# A nanobody against a PABC domain-containing protein

The target is a PABC domain-containing protein, possibly just one domain of it: MIRGPEQHLGAQLQAPMHLAGVHVQGQDPLSASMLAAAPPQEQKQMPGERLFPLIQNMQPTLAGKITGMLLELDNSELLHMLESPESLHSKVDEAVAVLQDQCAQEAVAYMH

The starting binder is a nanobody: EVQLVESGGGLVQAGGSLRLSCVASGIITDSYFLAWYRQPPGNERDWVATIWREFTFYADSVKGRFTVSRDNAKNTLYLQMNSLEPEDTATYYCWDEDRDIWGQGTLVTVSS

Numbering runs sequentially along each chain, without an antibody numbering scheme. Every structure and outcome here comes from computation, not from measurement.

The site is mostly helical. The target offers K44, Q45, G48, E49, F52, P53 and Q56 in one stretch, then a loop at P60 to L62, then more helix from A63 to L71. The nanobody's CDR2 covers much of the first stretch, with framework residues W47 and Y37 alongside. F33 of its CDR1, and W95 and E97 of its CDR3, meet the loop and the helix after it.

Variant 1. We begin with F33Y and Y58F, which score below the starting design, our first running best. In CDR1, Y33 lies against the target's G64 and K65 just as phenylalanine does, and binder position 58 has no stable contact either way. The binder settles differently, and its E54 leaves the target's Q41. The added hydroxyl seems to bring no new partner.

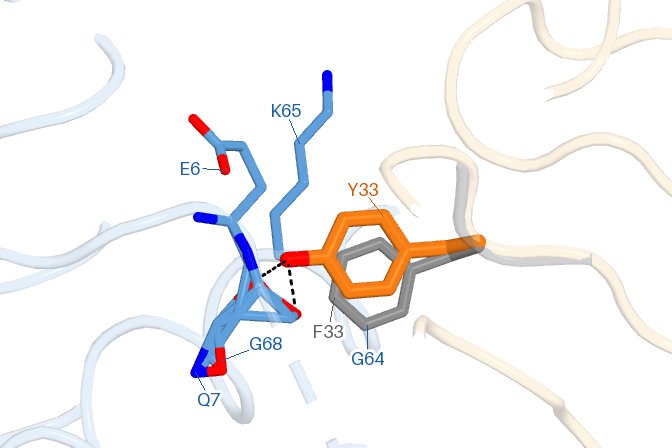
F33Y near the target's G64, K65 and G68, with the old binder laid onto the new pose; in close-ups, old side chains are gray, new ones orange and target residues blue. Only one of the repeated predictions is pictured each time, with dashes for its possible hydrogen bonds; the text follows the consensus of the predictions, so the two can differ.

Variant 2. F55Y, F57G and A59T, all in CDR2, score far below the running best, and no reliable binding arrangement emerges. The binder's F57 normally covers the target's G48, E49, F52 and T67, while F55 rests on the target's K44 and Q45. Glycine removes a whole ring from that broad contact, a likely cost, though three changes share the result.

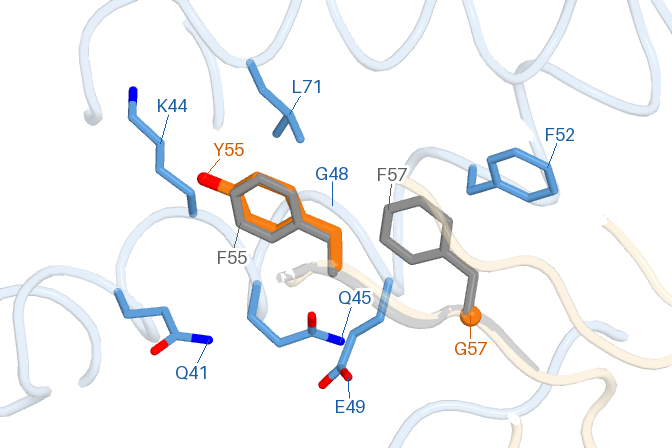
F55Y and F57G near the target's K44, Q45, E49 and F52, with the variant laid onto the earlier pose.

Variant 3. With F33Q, E54N and F57Q, the design scores far below the running best. The binder's Q33 hydrogen bonds to the target backbone at P60 and G64, and its Q57 leaves the ring's old patch for the target's P53, Q56 and N57. The binder moves, and its Y37 and W47 lose the target's Q56. New polar bonds apparently do not make up for two aromatic faces.

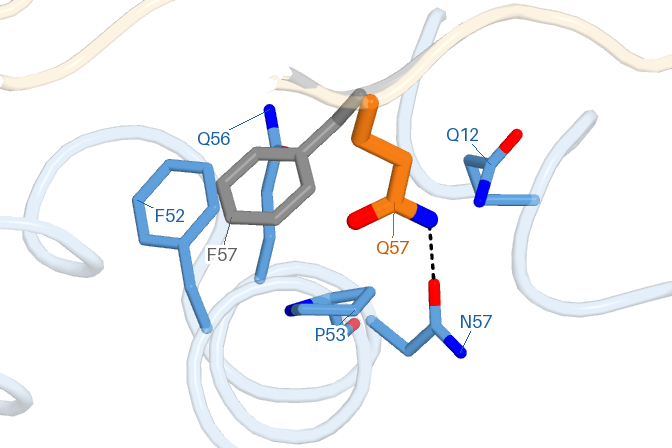
F57Q near the target's F52, P53, Q56 and N57, with the old binder laid onto the new pose.

Variant 4. Next come F57R and D100R, scoring far below the running best with no dependable placement on the target. The binder's D100, in CDR3, has no stable contact to lose. Suspicion therefore falls on position 57, where a flexible, charged chain replaces a ring that lies against the target's F52.

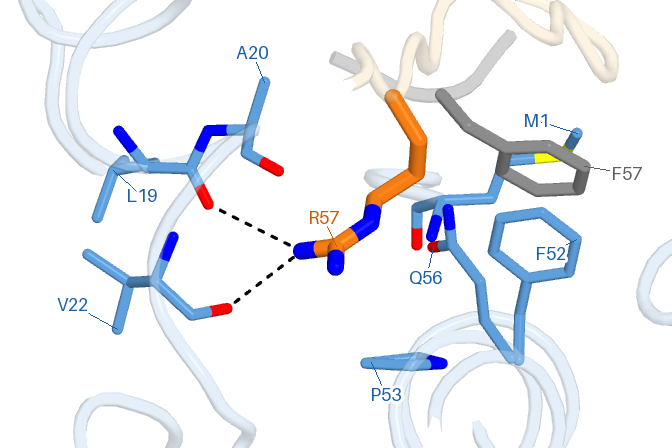
F57R with the target's F52, P53 and Q56 among the residues drawn.

Variant 5. F57M, W95Y and E97N also score far below the running best, and the arrangement is again uncertain. Besides the ring at binder position 57, this alters both CDR3 contacts: W95 against the target's T61, and E97, which lies along the target's T61, L62 and G64 and hydrogen bonds to the backbone of G64 and K65. We cannot separate these effects.

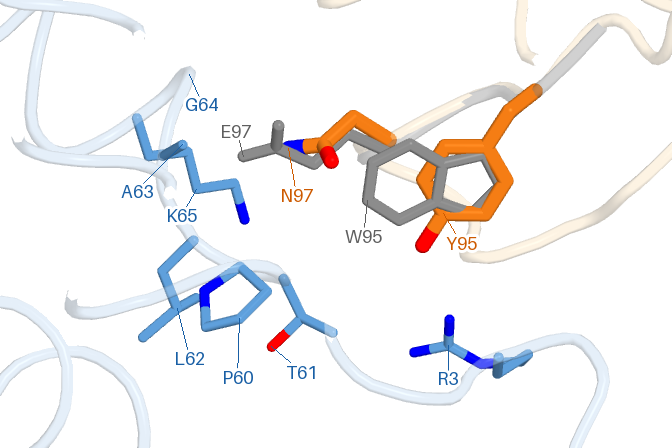
E97N and W95Y near the target's P60 to K65, with the variant laid onto the earlier pose.

Variant 6. Y32D, R53D and T56K score above the running best and are carried forward. The binder's K56 keeps threonine's hydrogen bond to the target's Q45, since that bond uses the binder's backbone. Position 32 stays out of contact, and D53 gives up arginine's faint touch on the target's E72. Elsewhere, the binder's D60 gains the target's Q25 and its E54 loosens from the target's Q41. These contacts do not clearly explain the gain.

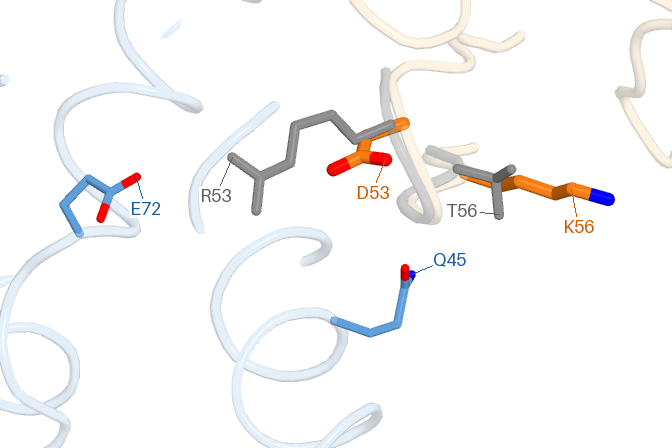
T56K and R53D with the target's Q45 and E72.

Variant 7. Combining F33Y, T50Y and F57M gives a design that scores far below the running best. The binder's Y50 keeps the target's F52 and adds a hydrogen bond to the backbone of G64, while Y33 extends to the target's G68. But M57 trades the target's G48 and T67 for P53, and the binder repositions, its W47 leaving the target's Q56. Added contacts need not mean a better fit.

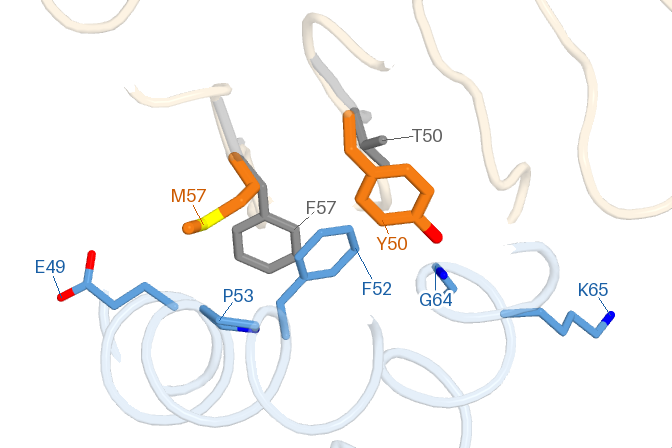
F57M and T50Y near the target's E49, F52, P53 and G64, with the old binder laid onto the new pose.

Variant 8. F55L, W95M and E97S score far below the running best. The binder's L55 still meets the target's K44 and Q45. In CDR3, however, M95 loses the target's T61 and S97 only grazes it, with glutamate's hydrogen bonds gone and the binder displaced. The loss plausibly lies in CDR3, where serine is too short to reach the target backbone.

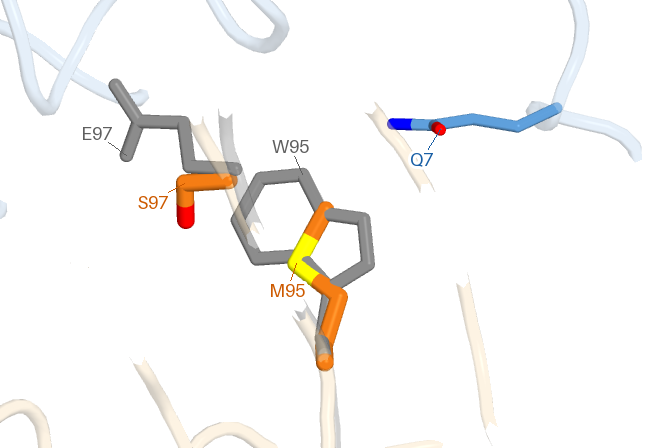
E97S and W95M with the target's Q7, the old binder laid onto the new pose.

Variant 9. The CDR2 changes E54H, K56H and F57S score far below the running best. Both histidines keep their predecessors' contacts. The binder's S57 touches the target's F52 and hydrogen bonds to the backbone of E49, but no longer covers G48 or T67. That shrunken footprint is the likeliest cause.

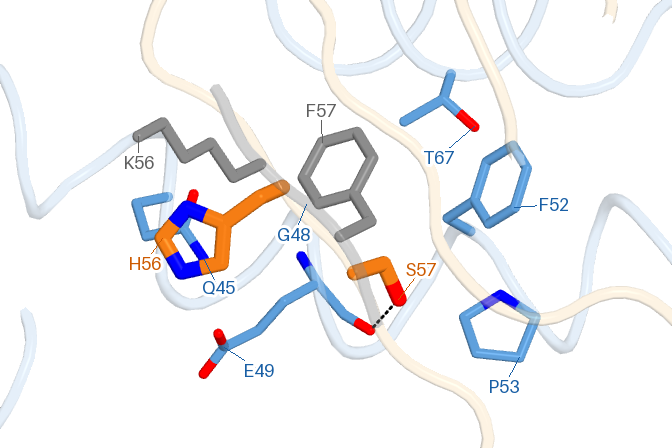
F57S and K56H near the target's Q45, G48, E49, F52 and T67.

Variant 10. F57Y with D98N scores below the running best. The binder's Y57 holds the target's G48, E49 and F52 but loses T67, while N98, like aspartate, just brushes the target's K65. Keeping a similar ring may explain why this drop is milder. Either the hydroxyl or the lost negative charge near K65 could account for it.

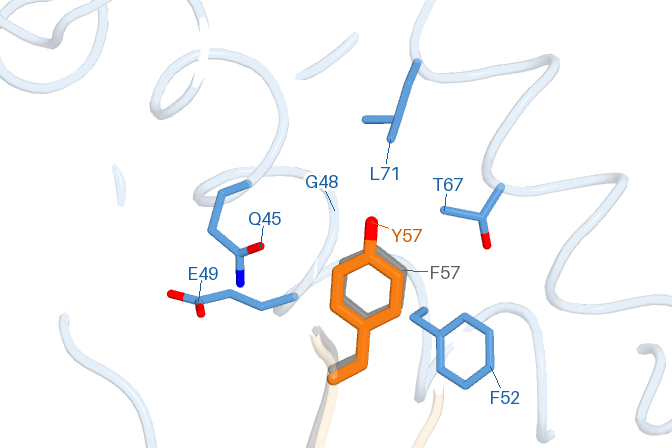
F57Y near the target's G48, E49, F52 and T67.

Variant 11. Now F33L, T50K and F57M, which score far below the running best and yield no trustworthy arrangement. The binder loses one ring over the target's G64 and K65 and another over the target's F52. Lysine at binder position 50 would also bring a charge beside F52, probably an awkward setting for it.

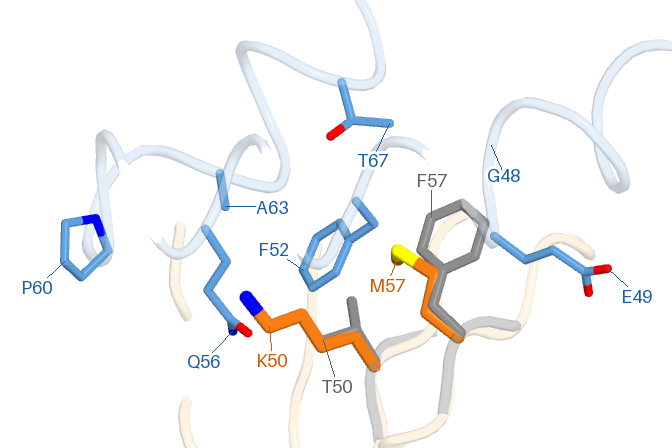
F57M and T50K near the target's G48, E49, F52 and Q56, with the variant laid onto the earlier pose.

Variant 12. For F33T, T50S and E54L, the score is far below the running best. The binder's T33 keeps the target's G64 but loses K65, S50 still meets the target's F52, and L54 stays marginal. Glycine leaves the target's helix surface open at G64, and a small threonine likely covers it less well than a ring.

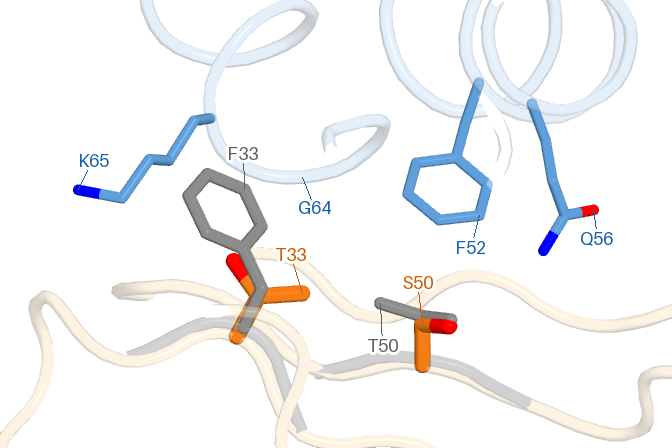
F33T and T50S near the target's F52, G64 and K65, with the old binder laid onto the new pose.

Variant 13. T50V, E54T and F55D score far below the running best. The binder's V50 preserves contact with the target's F52, and T54 has no stable partner. D55 scarcely reaches the target's K44 and loses Q45, as does the backbone bond from the binder's K56. An acid beside a lysine sounds attractive, but no salt bridge appears, and nonpolar bulk seems more useful here.

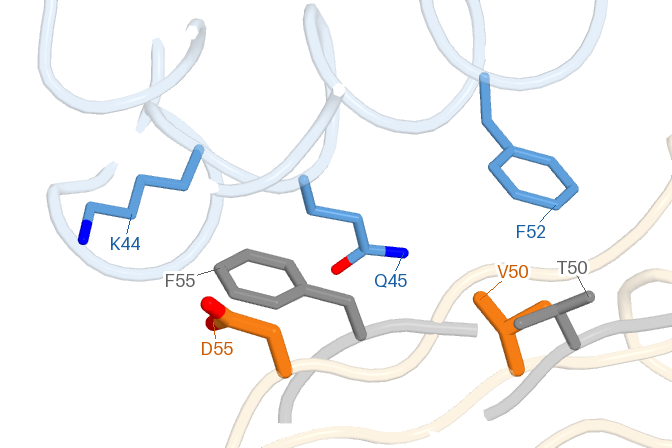
F55D and T50V with the target's K44, Q45 and F52.

Variant 14. With F55Y, E97D and D98S, we score far below the running best. The binder's Y55 adds the target's Q41, and S98 remains at the fringe of the target's K65. The binder moves, and D97 bonds with K65 but gives up the target's T61, L62 and G64. Aspartate keeps the charge and is one carbon shorter, which suggests that reach matters.

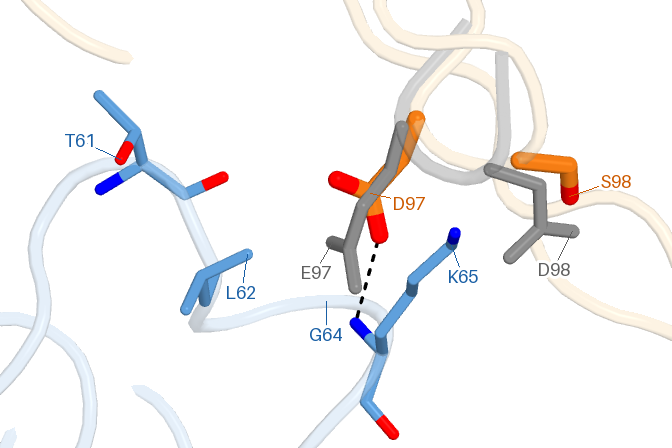
E97D and D98S near the target's T61, L62, G64 and K65, with the old binder laid onto the new pose.

Variant 15. F33W and D98E score above the running best, and both are kept. Where phenylalanine meets the target's G64 and K65, W33 spans F52, G64 and T67 and hydrogen bonds to the backbone of G64. Tryptophan offers both a broad face and an NH donor, which seems to suit this surface. The binder's longer E98 now lies against the target's K65. Either change, or both, may supply the gain.

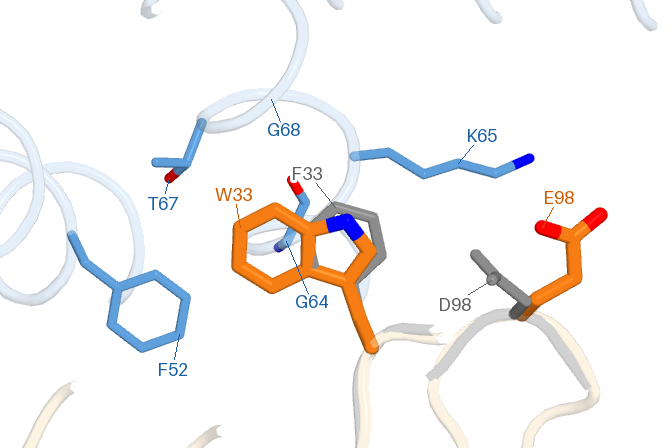
F33W and D98E near the target's F52, G64, K65 and T67, with the old binder laid onto the new pose.

Variant 16. E54D, F55A and F57W score far below the running best, with no reliable placement. The binder's position 54 is only a marginal contact. Alanine at 55 removes most of the side chain resting on the target's K44 and Q45, and tryptophan at 57 may be too large for the patch at the target's G48, E49 and F52.

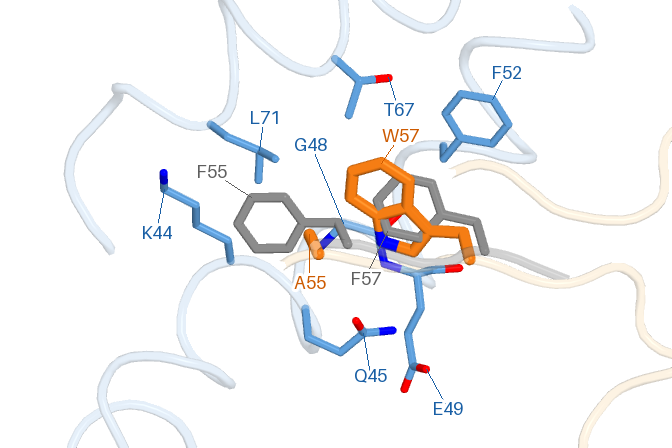
F57W and F55A near the target's K44, Q45, G48, E49 and F52.

Variant 17. The pair T50M and F55H scores far below the running best. The binder's M50 reaches the target's G64 as well as F52, while W33 loses F52, hinting that the two compete for space. H55 keeps the target's K44 but loses Q45, and the binder's K56 loses its bond there too. A new salt bridge from the binder's K63 to the target's E49 does not compensate.

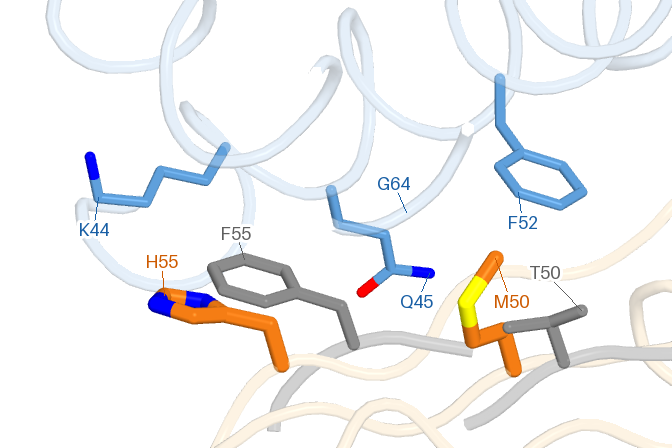
F55H and T50M with the target's K44, Q45, F52 and G64.

Variant 18. W33I and F57H together score far below the running best, leaving the arrangement uncertain. Isoleucine cannot make tryptophan's side-chain hydrogen bond to the target's G64, and histidine is smaller and more polar than phenylalanine. Both binder rings flanking the target's F52 change at once, so we cannot apportion the loss.

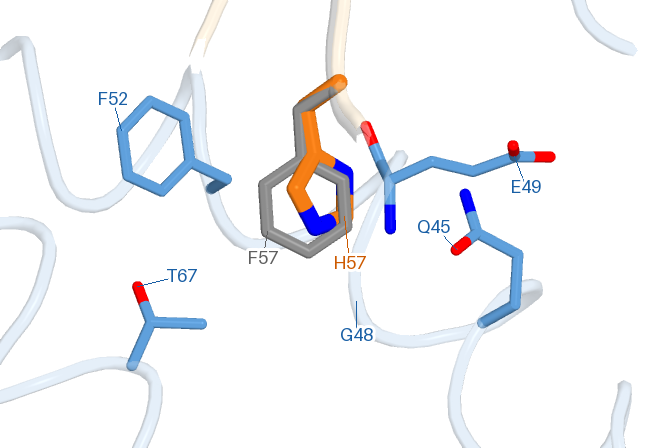
F57H near the target's G48, E49 and F52, with the variant laid onto the earlier pose.

Variant 19. W52Y, F55L and K56R score above the running best and are carried forward. The binder's Y52 gives up tryptophan's contact with the target's G68. L55 keeps the target's K44 and Q45, and R56 keeps the backbone bond to Q45. No new contact explains the gain. Leucine's presence here does support blaming CDR3 in variant 8.

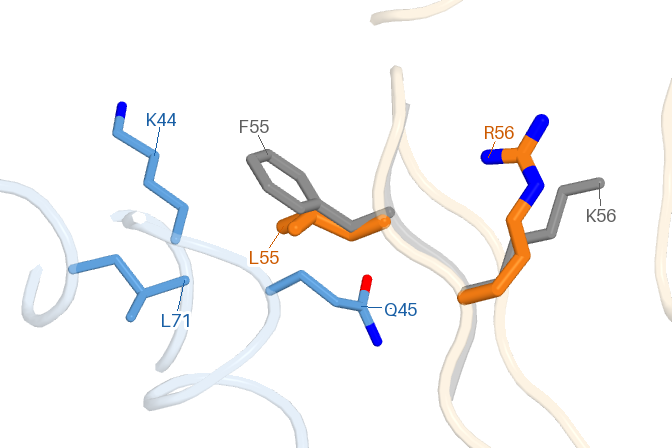
F55L and K56R with the target's K44, Q45 and L71.

That last variant is the best overall, scoring far above the start with a confidently predicted interface. It carries Y32D, F33W, W52Y, R53D, F55L, T56R and D98E: EVQLVESGGGLVQAGGSLRLSCVASGIITDSDWLAWYRQPPGNERDWVATIYDELRFYADSVKGRFTVSRDNAKNTLYLQMNSLEPEDTATYYCWDEERDIWGQGTLVTVSS

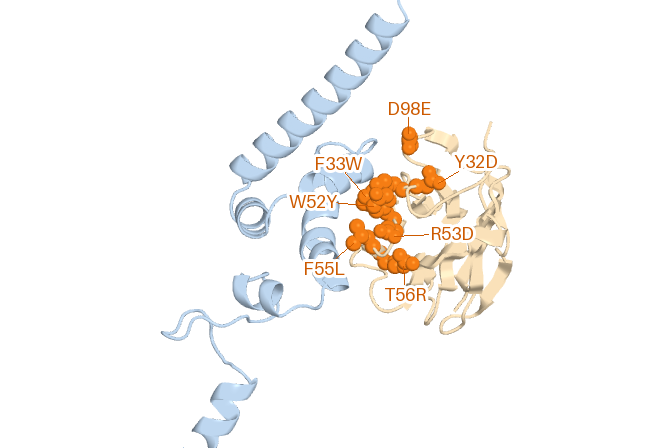
The whole final complex, with the target pale blue, the binder pale orange and side chains that differ from the start as orange spheres.

So what does this target want? Changes always come in groups, so each preference is an inference. The predictions favor aromatic faces around the target's F52 and glycines: phenylalanine at binder position 57, over G48, E49 and F52, and tryptophan at 33, bridging F52, G64 and T67. Every variant replacing F57 scores lower. Between these rings, the predictions favor keeping the compact T50, with the untested framework residues W47 and Y37 meeting the target's Q56.

At one end of the site, they favor leucine or phenylalanine at binder position 55 against the target's K44 and Q45. Position 56 bonds through its backbone and accepts threonine, lysine or arginine. At the other end, they favor W95 on the target's T61 and a full-length glutamate at 97 reaching the backbone of G64 and K65. For predicted binding, avoid shortening that glutamate, crowding position 50, or trading the nonpolar side chains at 33, 55 and 57 for small or polar ones, even when a new hydrogen bond comes with the trade.